The target was the ribosomal silencing factor RsfS from the Terrabacteria group.

Target sequence: MHLSGEEIALLAARAAEEKKAIDVLILDVREQTVLTDYFVVASAETPPHVRAIVEAIDERVAANGGHARRREGRQEARWVLLDYDSVMVHVMDEEVRDYYDLERLWKDAPRIGLSRMEERVRIGP

Starting minibinder sequence: GDKLLATLKLDLDSGEFSIVEIDPDDPLTLRAIFMSQIAAMKLADSDDEEATYYFKAGDDIVELEVERDEDENTITARAIRIN

All structures and binding effects described here were predicted by computation, and none was measured.

## Mutant 1: L5->I

The first swap, L5->I, changed a residue in the binder's first strand that had no lasting contact with the target. It was predicted to be damaging, and the starting design remained the running best. The mutant could not be placed reliably on the target, so contacts offered no explanation.

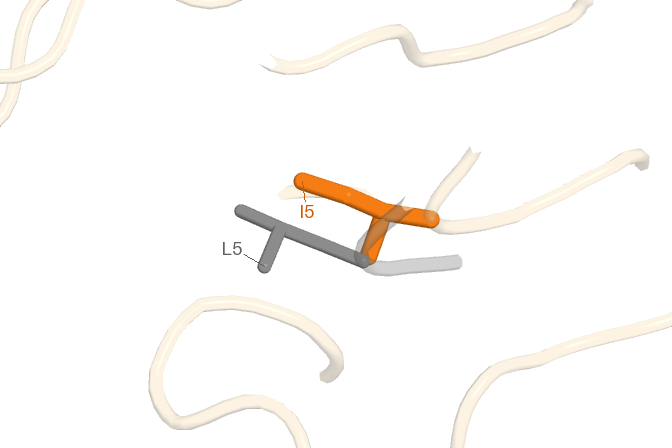
The L5->I swap, with the old side chain gray and the new one orange; target residues, blue in close-ups, are too distant to appear here. Throughout, dashed lines are the polar contacts of just the one model drawn; some don't hold up in repeat predictions, and the text doesn't count them.

## Mutant 2: M41->I

M41->I replaced a methionine in the binder's helix that lay against target R70, E72, L81 and M88. The mutant came out behind in the prediction and was dropped. Its binding position was uncertain, possibly because the shorter, branched isoleucine could not span this patch as methionine did.

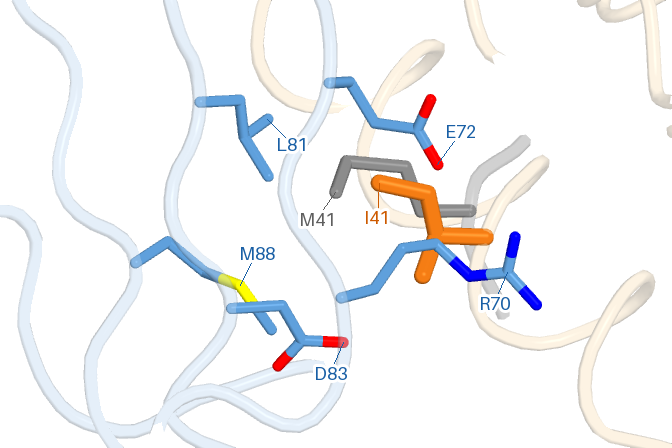
M41->I with target R70, E72, L81, D83 and M88.

## Mutant 3: I38->A

I38->A shortened a helix side chain that touched target L35, T36, F39 and M88. The result was a large predicted gain, and this mutant became the running best. A38 touched only target L35, but binder M35 and A39 now met that leucine too. Isoleucine had probably been too bulky here, and removing it may have let the helix settle around the leucine.

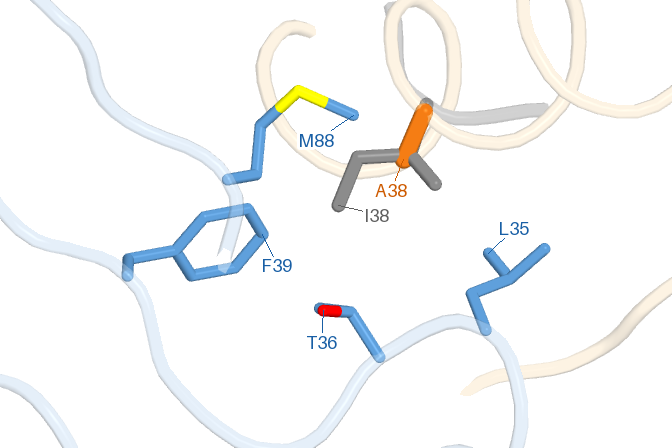
I38->A with target L35, T36, F39 and M88.

## Mutant 4: D26->N

D26->N removed the charge from a binder loop residue with no consistent target partner. It was expected to hurt considerably and was not kept. N26 only grazed target L105, while binder F34, A38 and A44 lost contacts with target L102, L35 and R70, respectively. The aspartate may have held the loop in a shape that positioned the following helix.

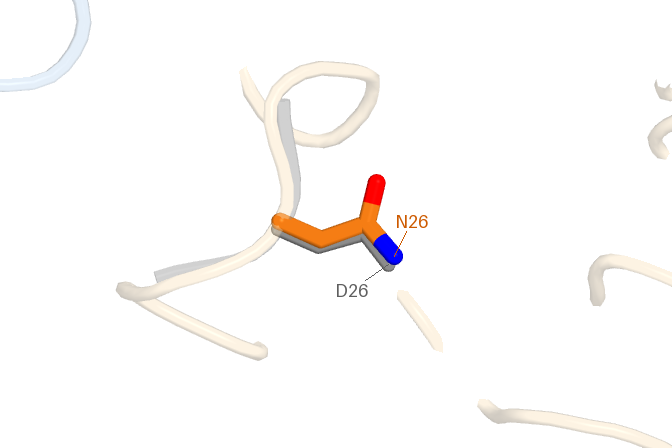
D26->N, with the earlier binder overlaid on the new pose and no target residue near enough to show.

## Mutant 5: Q37->M

In the binder's helix, Q37->M replaced a glutamine resting on target W79 and L81. The mutant fell far behind the running best in the prediction. M37 kept both contacts and added target H90, but binder R31 lost its contact with target W106 and its salt bridge to D108, and binder A38 left target L35. The more hydrophobic side chain may have shifted the helix at the expense of other positions.

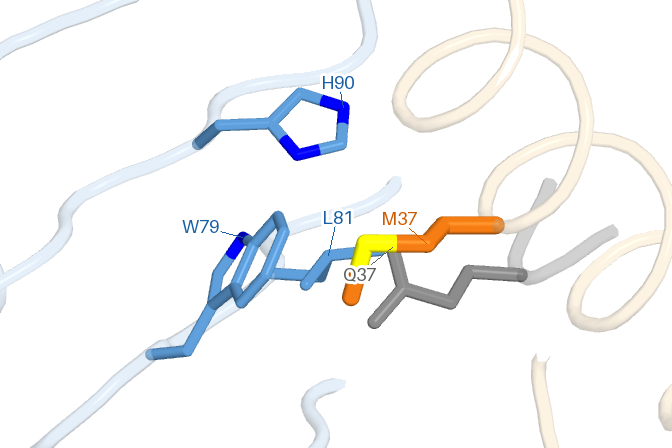
Q37->M beside target W79, L81 and H90.

## Mutant 6: Y53->M

Y53->M removed an aromatic ring in the binder's third strand that leaned on target L35. It was predicted to be highly damaging and was discarded. M53 still reached that leucine, but binder A38 no longer did. New contacts from binder M35 to target W106, and from binder K42 to target D83 and D85, did not compensate. The rigid ring probably enclosed the leucine better than a flexible chain.

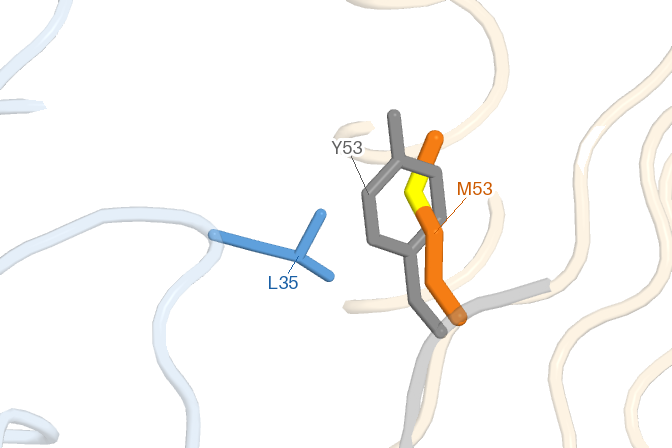
Y53->M beside target L35.

## Mutant 7: S14->H

S14->H enlarged a binder loop residue that only brushed target Q75. The swap was predicted to be advantageous and joined A38 in the running best. H14 also made only glancing contact with Q75, so the contacts did not account for the improvement.

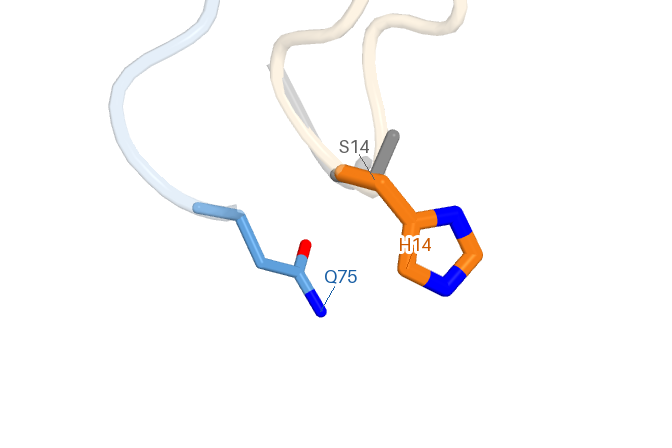
S14->H near target Q75.

## Mutant 8: M35->E

M35->E put a charge at a helix position where methionine nestled among target V29, T33, L35 and F39. This gave a large predicted loss, and methionine was retained. E35 hydrogen-bonded to target T33 and still touched F39, but gave up V29 and L35. Among other shifts, binder R31 moved from target W106 and D108 to Q32. Burying a carboxylate in this mostly nonpolar patch probably cost more than the hydrogen bond returned.

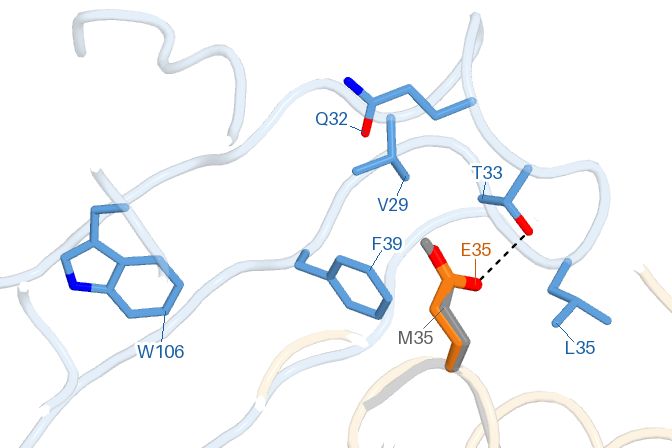
M35->E among target V29, Q32, T33, L35, F39 and W106.

## Mutant 9: G58->R

G58->R added a long, positive side chain to a binder loop that lightly touched target D108. The mutant was expected to be a weaker binder and was set aside. R58 found no stable partner, and binder R31 lost its salt bridge to that aspartate. Binder L30 also traded target Y100 for W106. The loop may have depended on the backbone freedom of glycine.

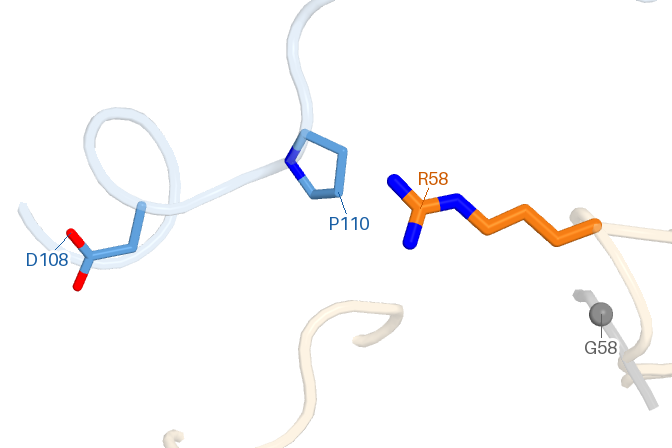
G58->R with target D108 and P110.

## Mutant 10: M35->Q

M35->Q placed a neutral amide where binder methionine contacted target V29, T33, L35 and F39. It came out far behind in the prediction, leaving the running best unchanged. Q35 engaged only target T33, to which it hydrogen-bonded. Binder Y54 lost its backbone hydrogen bond to that threonine, and binder D45 its salt bridge to target R70. Together with the glutamate result, this suggested that the patch disfavored polar groups even without a charge.

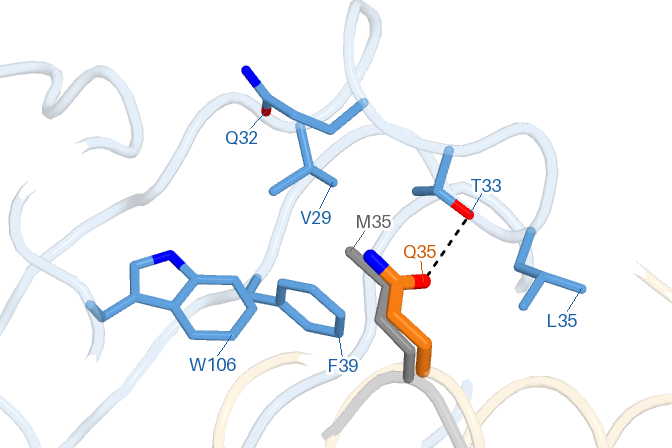
M35->Q among target V29, Q32, T33, L35, F39 and W106.

## Mutant 11: H14->W

H14->W introduced a larger ring at the binder loop position that skimmed target Q75. The swap was expected to help, and the running best now carried W14 and A38. Tryptophan lay firmly against Q75, probably because its broad ring could cover a surface that serine and histidine scarcely reached.

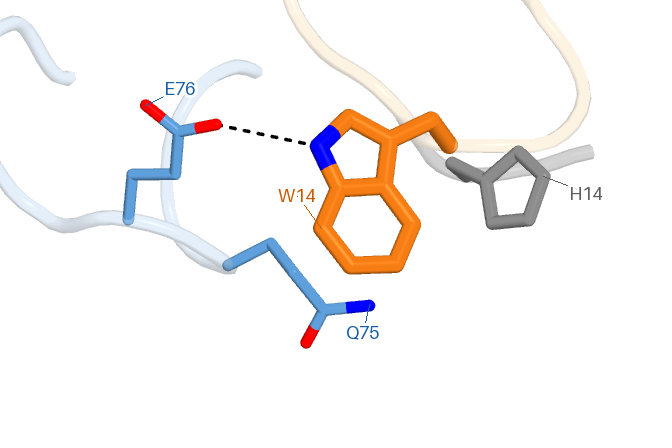
H14->W beside target Q75 and E76.

## Mutant 12: A38->P

A38->P replaced the small helix residue that sat against target L35. It was predicted to be severely damaging, and alanine stayed. No dependable arrangement of the complex emerged. Proline lacks the backbone amide hydrogen needed within a helix, so it probably distorted the central element of the interface.

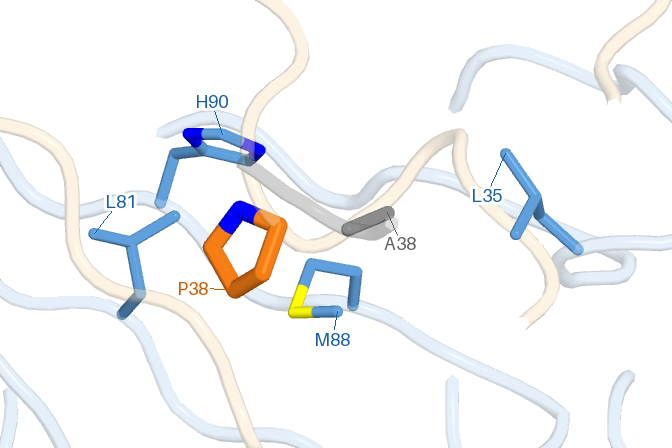
A38->P overlaid on the earlier design's pose, with target L35, L81, M88 and H90.

## Mutant 13: K42->R

K42->R exchanged a helix lysine that touched target L35 and formed a salt bridge with D85, close to the target's similarly charged R69. The swap was predicted to be tolerated, with no clear change, and was not adopted. R42 kept those interactions and added a salt bridge to target D83 and hydrogen bonds to the backbone of L35 and D85. The cost of stripping water from these polar groups may have offset the additions.

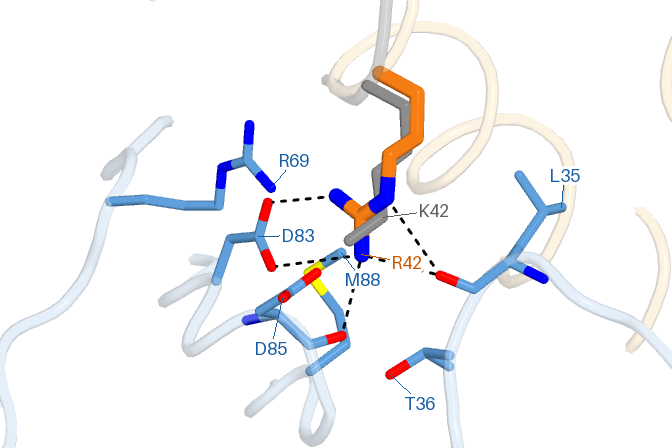
K42->R with target L35, R69, D83 and D85.

## Mutant 14: Q37->N

Q37->N kept the amide but shortened the binder side chain lying across target W79 and L81. The mutant was expected to be a much weaker binder and was dropped. N37 reached only L81. Binder A38 and M41 picked up target M88 and D83, respectively, while binder D45 lost its salt bridge to target R70. Asparagine was apparently too short to reach the tryptophan.

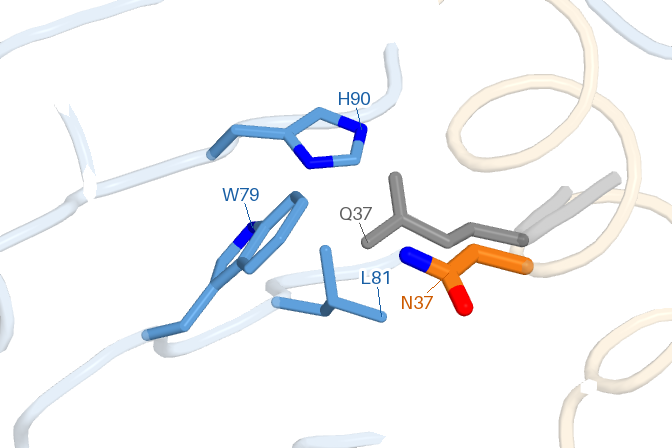
Q37->N beside target W79, L81 and H90.

## Mutant 15: W14->D

W14->D substituted a small acid for the binder ring covering target Q75. The outcome was a predicted loss, so W14 remained. D14 hardly reached Q75, consistent with a preference for a large contact surface here. Its charge may also have been unwelcome near target E76.

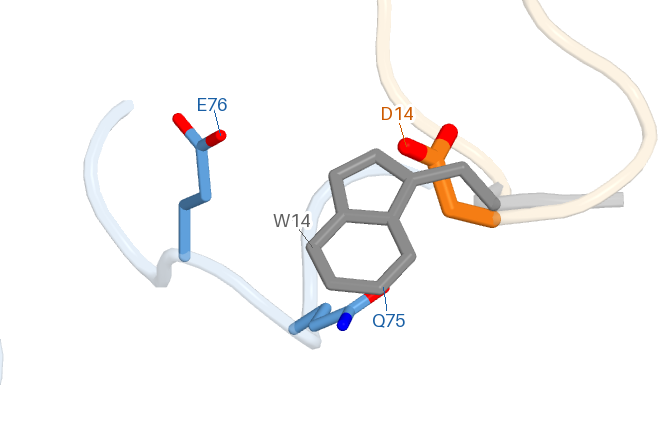
W14->D beside target Q75 and E76.

## Mutant 16: Q37->Y

Q37->Y put an aromatic ring where the binder's glutamine met target W79 and L81. It was expected to hurt badly and was not carried forward. Y37 touched target W79 and H90 but left L81. Binder F17 and A38 gained contacts, whereas binder W14 and E16 lost their hold on target Q75 and E76, respectively. The ring may have pushed that edge of the interface apart. With methionine and asparagine also behind, both the size and polarity of glutamine seemed to matter.

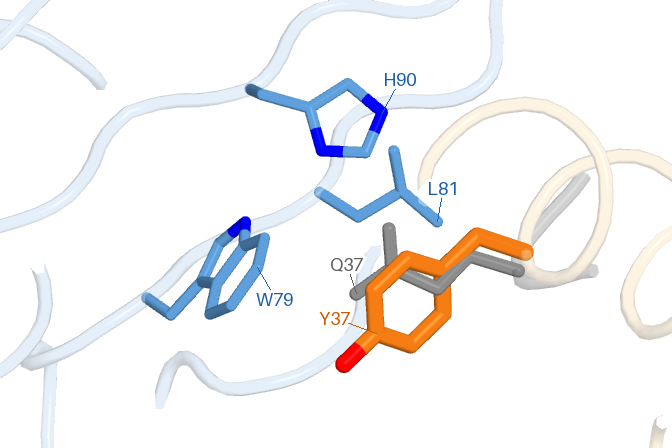
Q37->Y beside target W79, L81 and H90.

## Mutant 17: E16->N

E16->N changed a glutamate in the binder's second strand that lay along target G73, Q75 and E76. It hydrogen-bonded to the backbone of the latter two, despite sharing a negative charge with E76. The mutant came out behind in the prediction and was discarded. N16 made only faint contact with target E72, G73 and E76. The reach and hydrogen bonds of glutamate probably outweighed the repulsion.

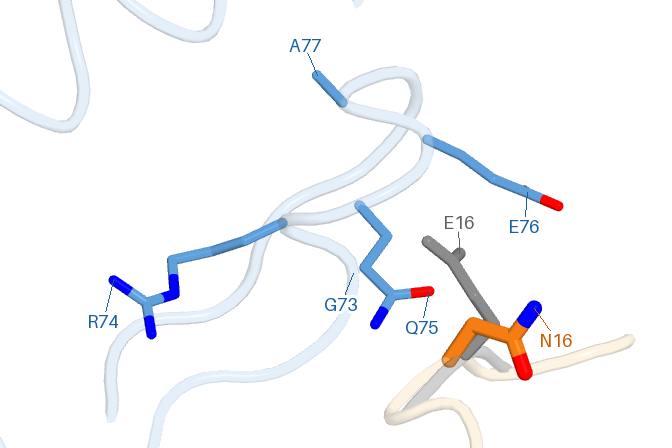
E16->N along the target loop from G73 to A77.

## Mutant 18: M41->E

M41->E introduced an acid at the helix position touching target R70, E72, L81 and M88. The predicted loss was large, and the running best stood. The binder's placement could not be resolved with confidence. A carboxylate plausibly suited neither the nonpolar L81 and M88 of the target nor its nearby acids, E72 and D83.

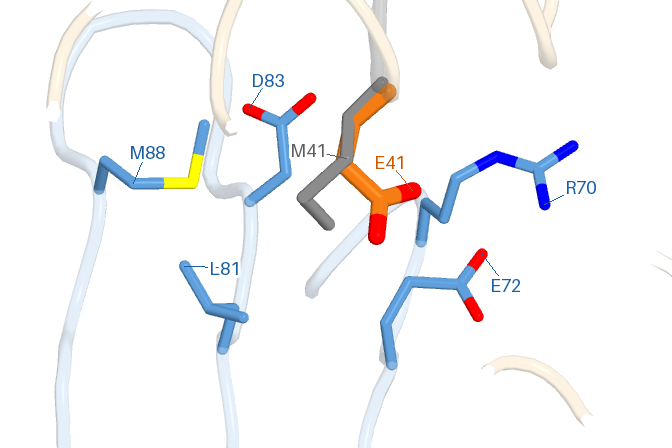
M41->E overlaid on the earlier design's pose, with target R70, E72, L81, D83 and M88.

## Mutant 19: I19->M

I19->M replaced a branched residue in the binder's second strand that rested on target Y100. The mutant came out about level in the prediction, and isoleucine was kept. M19 contacted target W79 instead, apparently exchanging one aromatic partner for another of similar value.

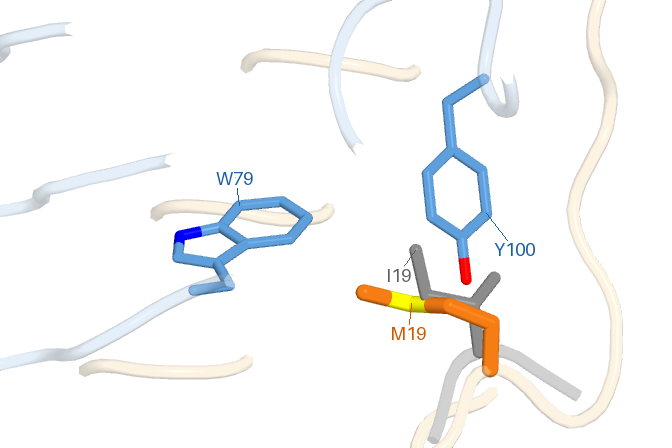
I19->M with target W79 and Y100.

## The overall best design

The best design carried I38->A and S14->W, the latter reached by way of histidine. Its interface was modelled with confidence, and it was expected to be a much stronger binder than the starting design.

Final sequence: GDKLLATLKLDLDWGEFSIVEIDPDDPLTLRAIFMSQAAAMKLADSDDEEATYYFKAGDDIVELEVERDEDENTITARAIRIN

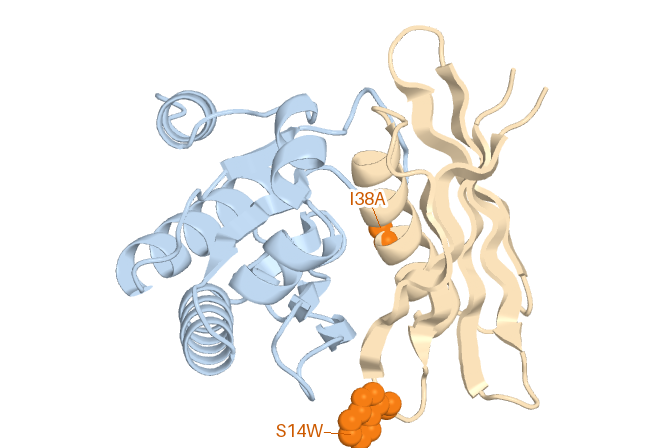
The final complex, with the target pale blue, the binder pale orange and the side chains that differ from the start as orange spheres.

## What the predictions favored

The binder's helix carried much of the modelled interface. The predictions favored long, nonpolar methionines at 35 and 41, glutamine at 37 against target W79 and L81, and a small alanine at 38. That alanine gathered around target L35 together with binder M35, A39 and the aromatic Y53. Lysine and arginine served about equally at 42. Binder F34 lay among the target's aromatic residues and binder D45 paired with target R69 and R70, although neither was varied.

Beside the target's G73 to E76 loop, the predictions favored a large aromatic residue at binder position 14 and glutamate at 16. Further along the strand, position 19 accepted isoleucine or methionine.

They disfavored polar residues at 35, isoleucine or proline at 38, isoleucine or glutamate at 41, and every replacement tried at 37. Swaps at binder L5, D26 and G58 were also predicted to hurt, although these residues had little or no target contact. Added contacts alone were a poor guide, as the largest predicted gain came from making a side chain smaller.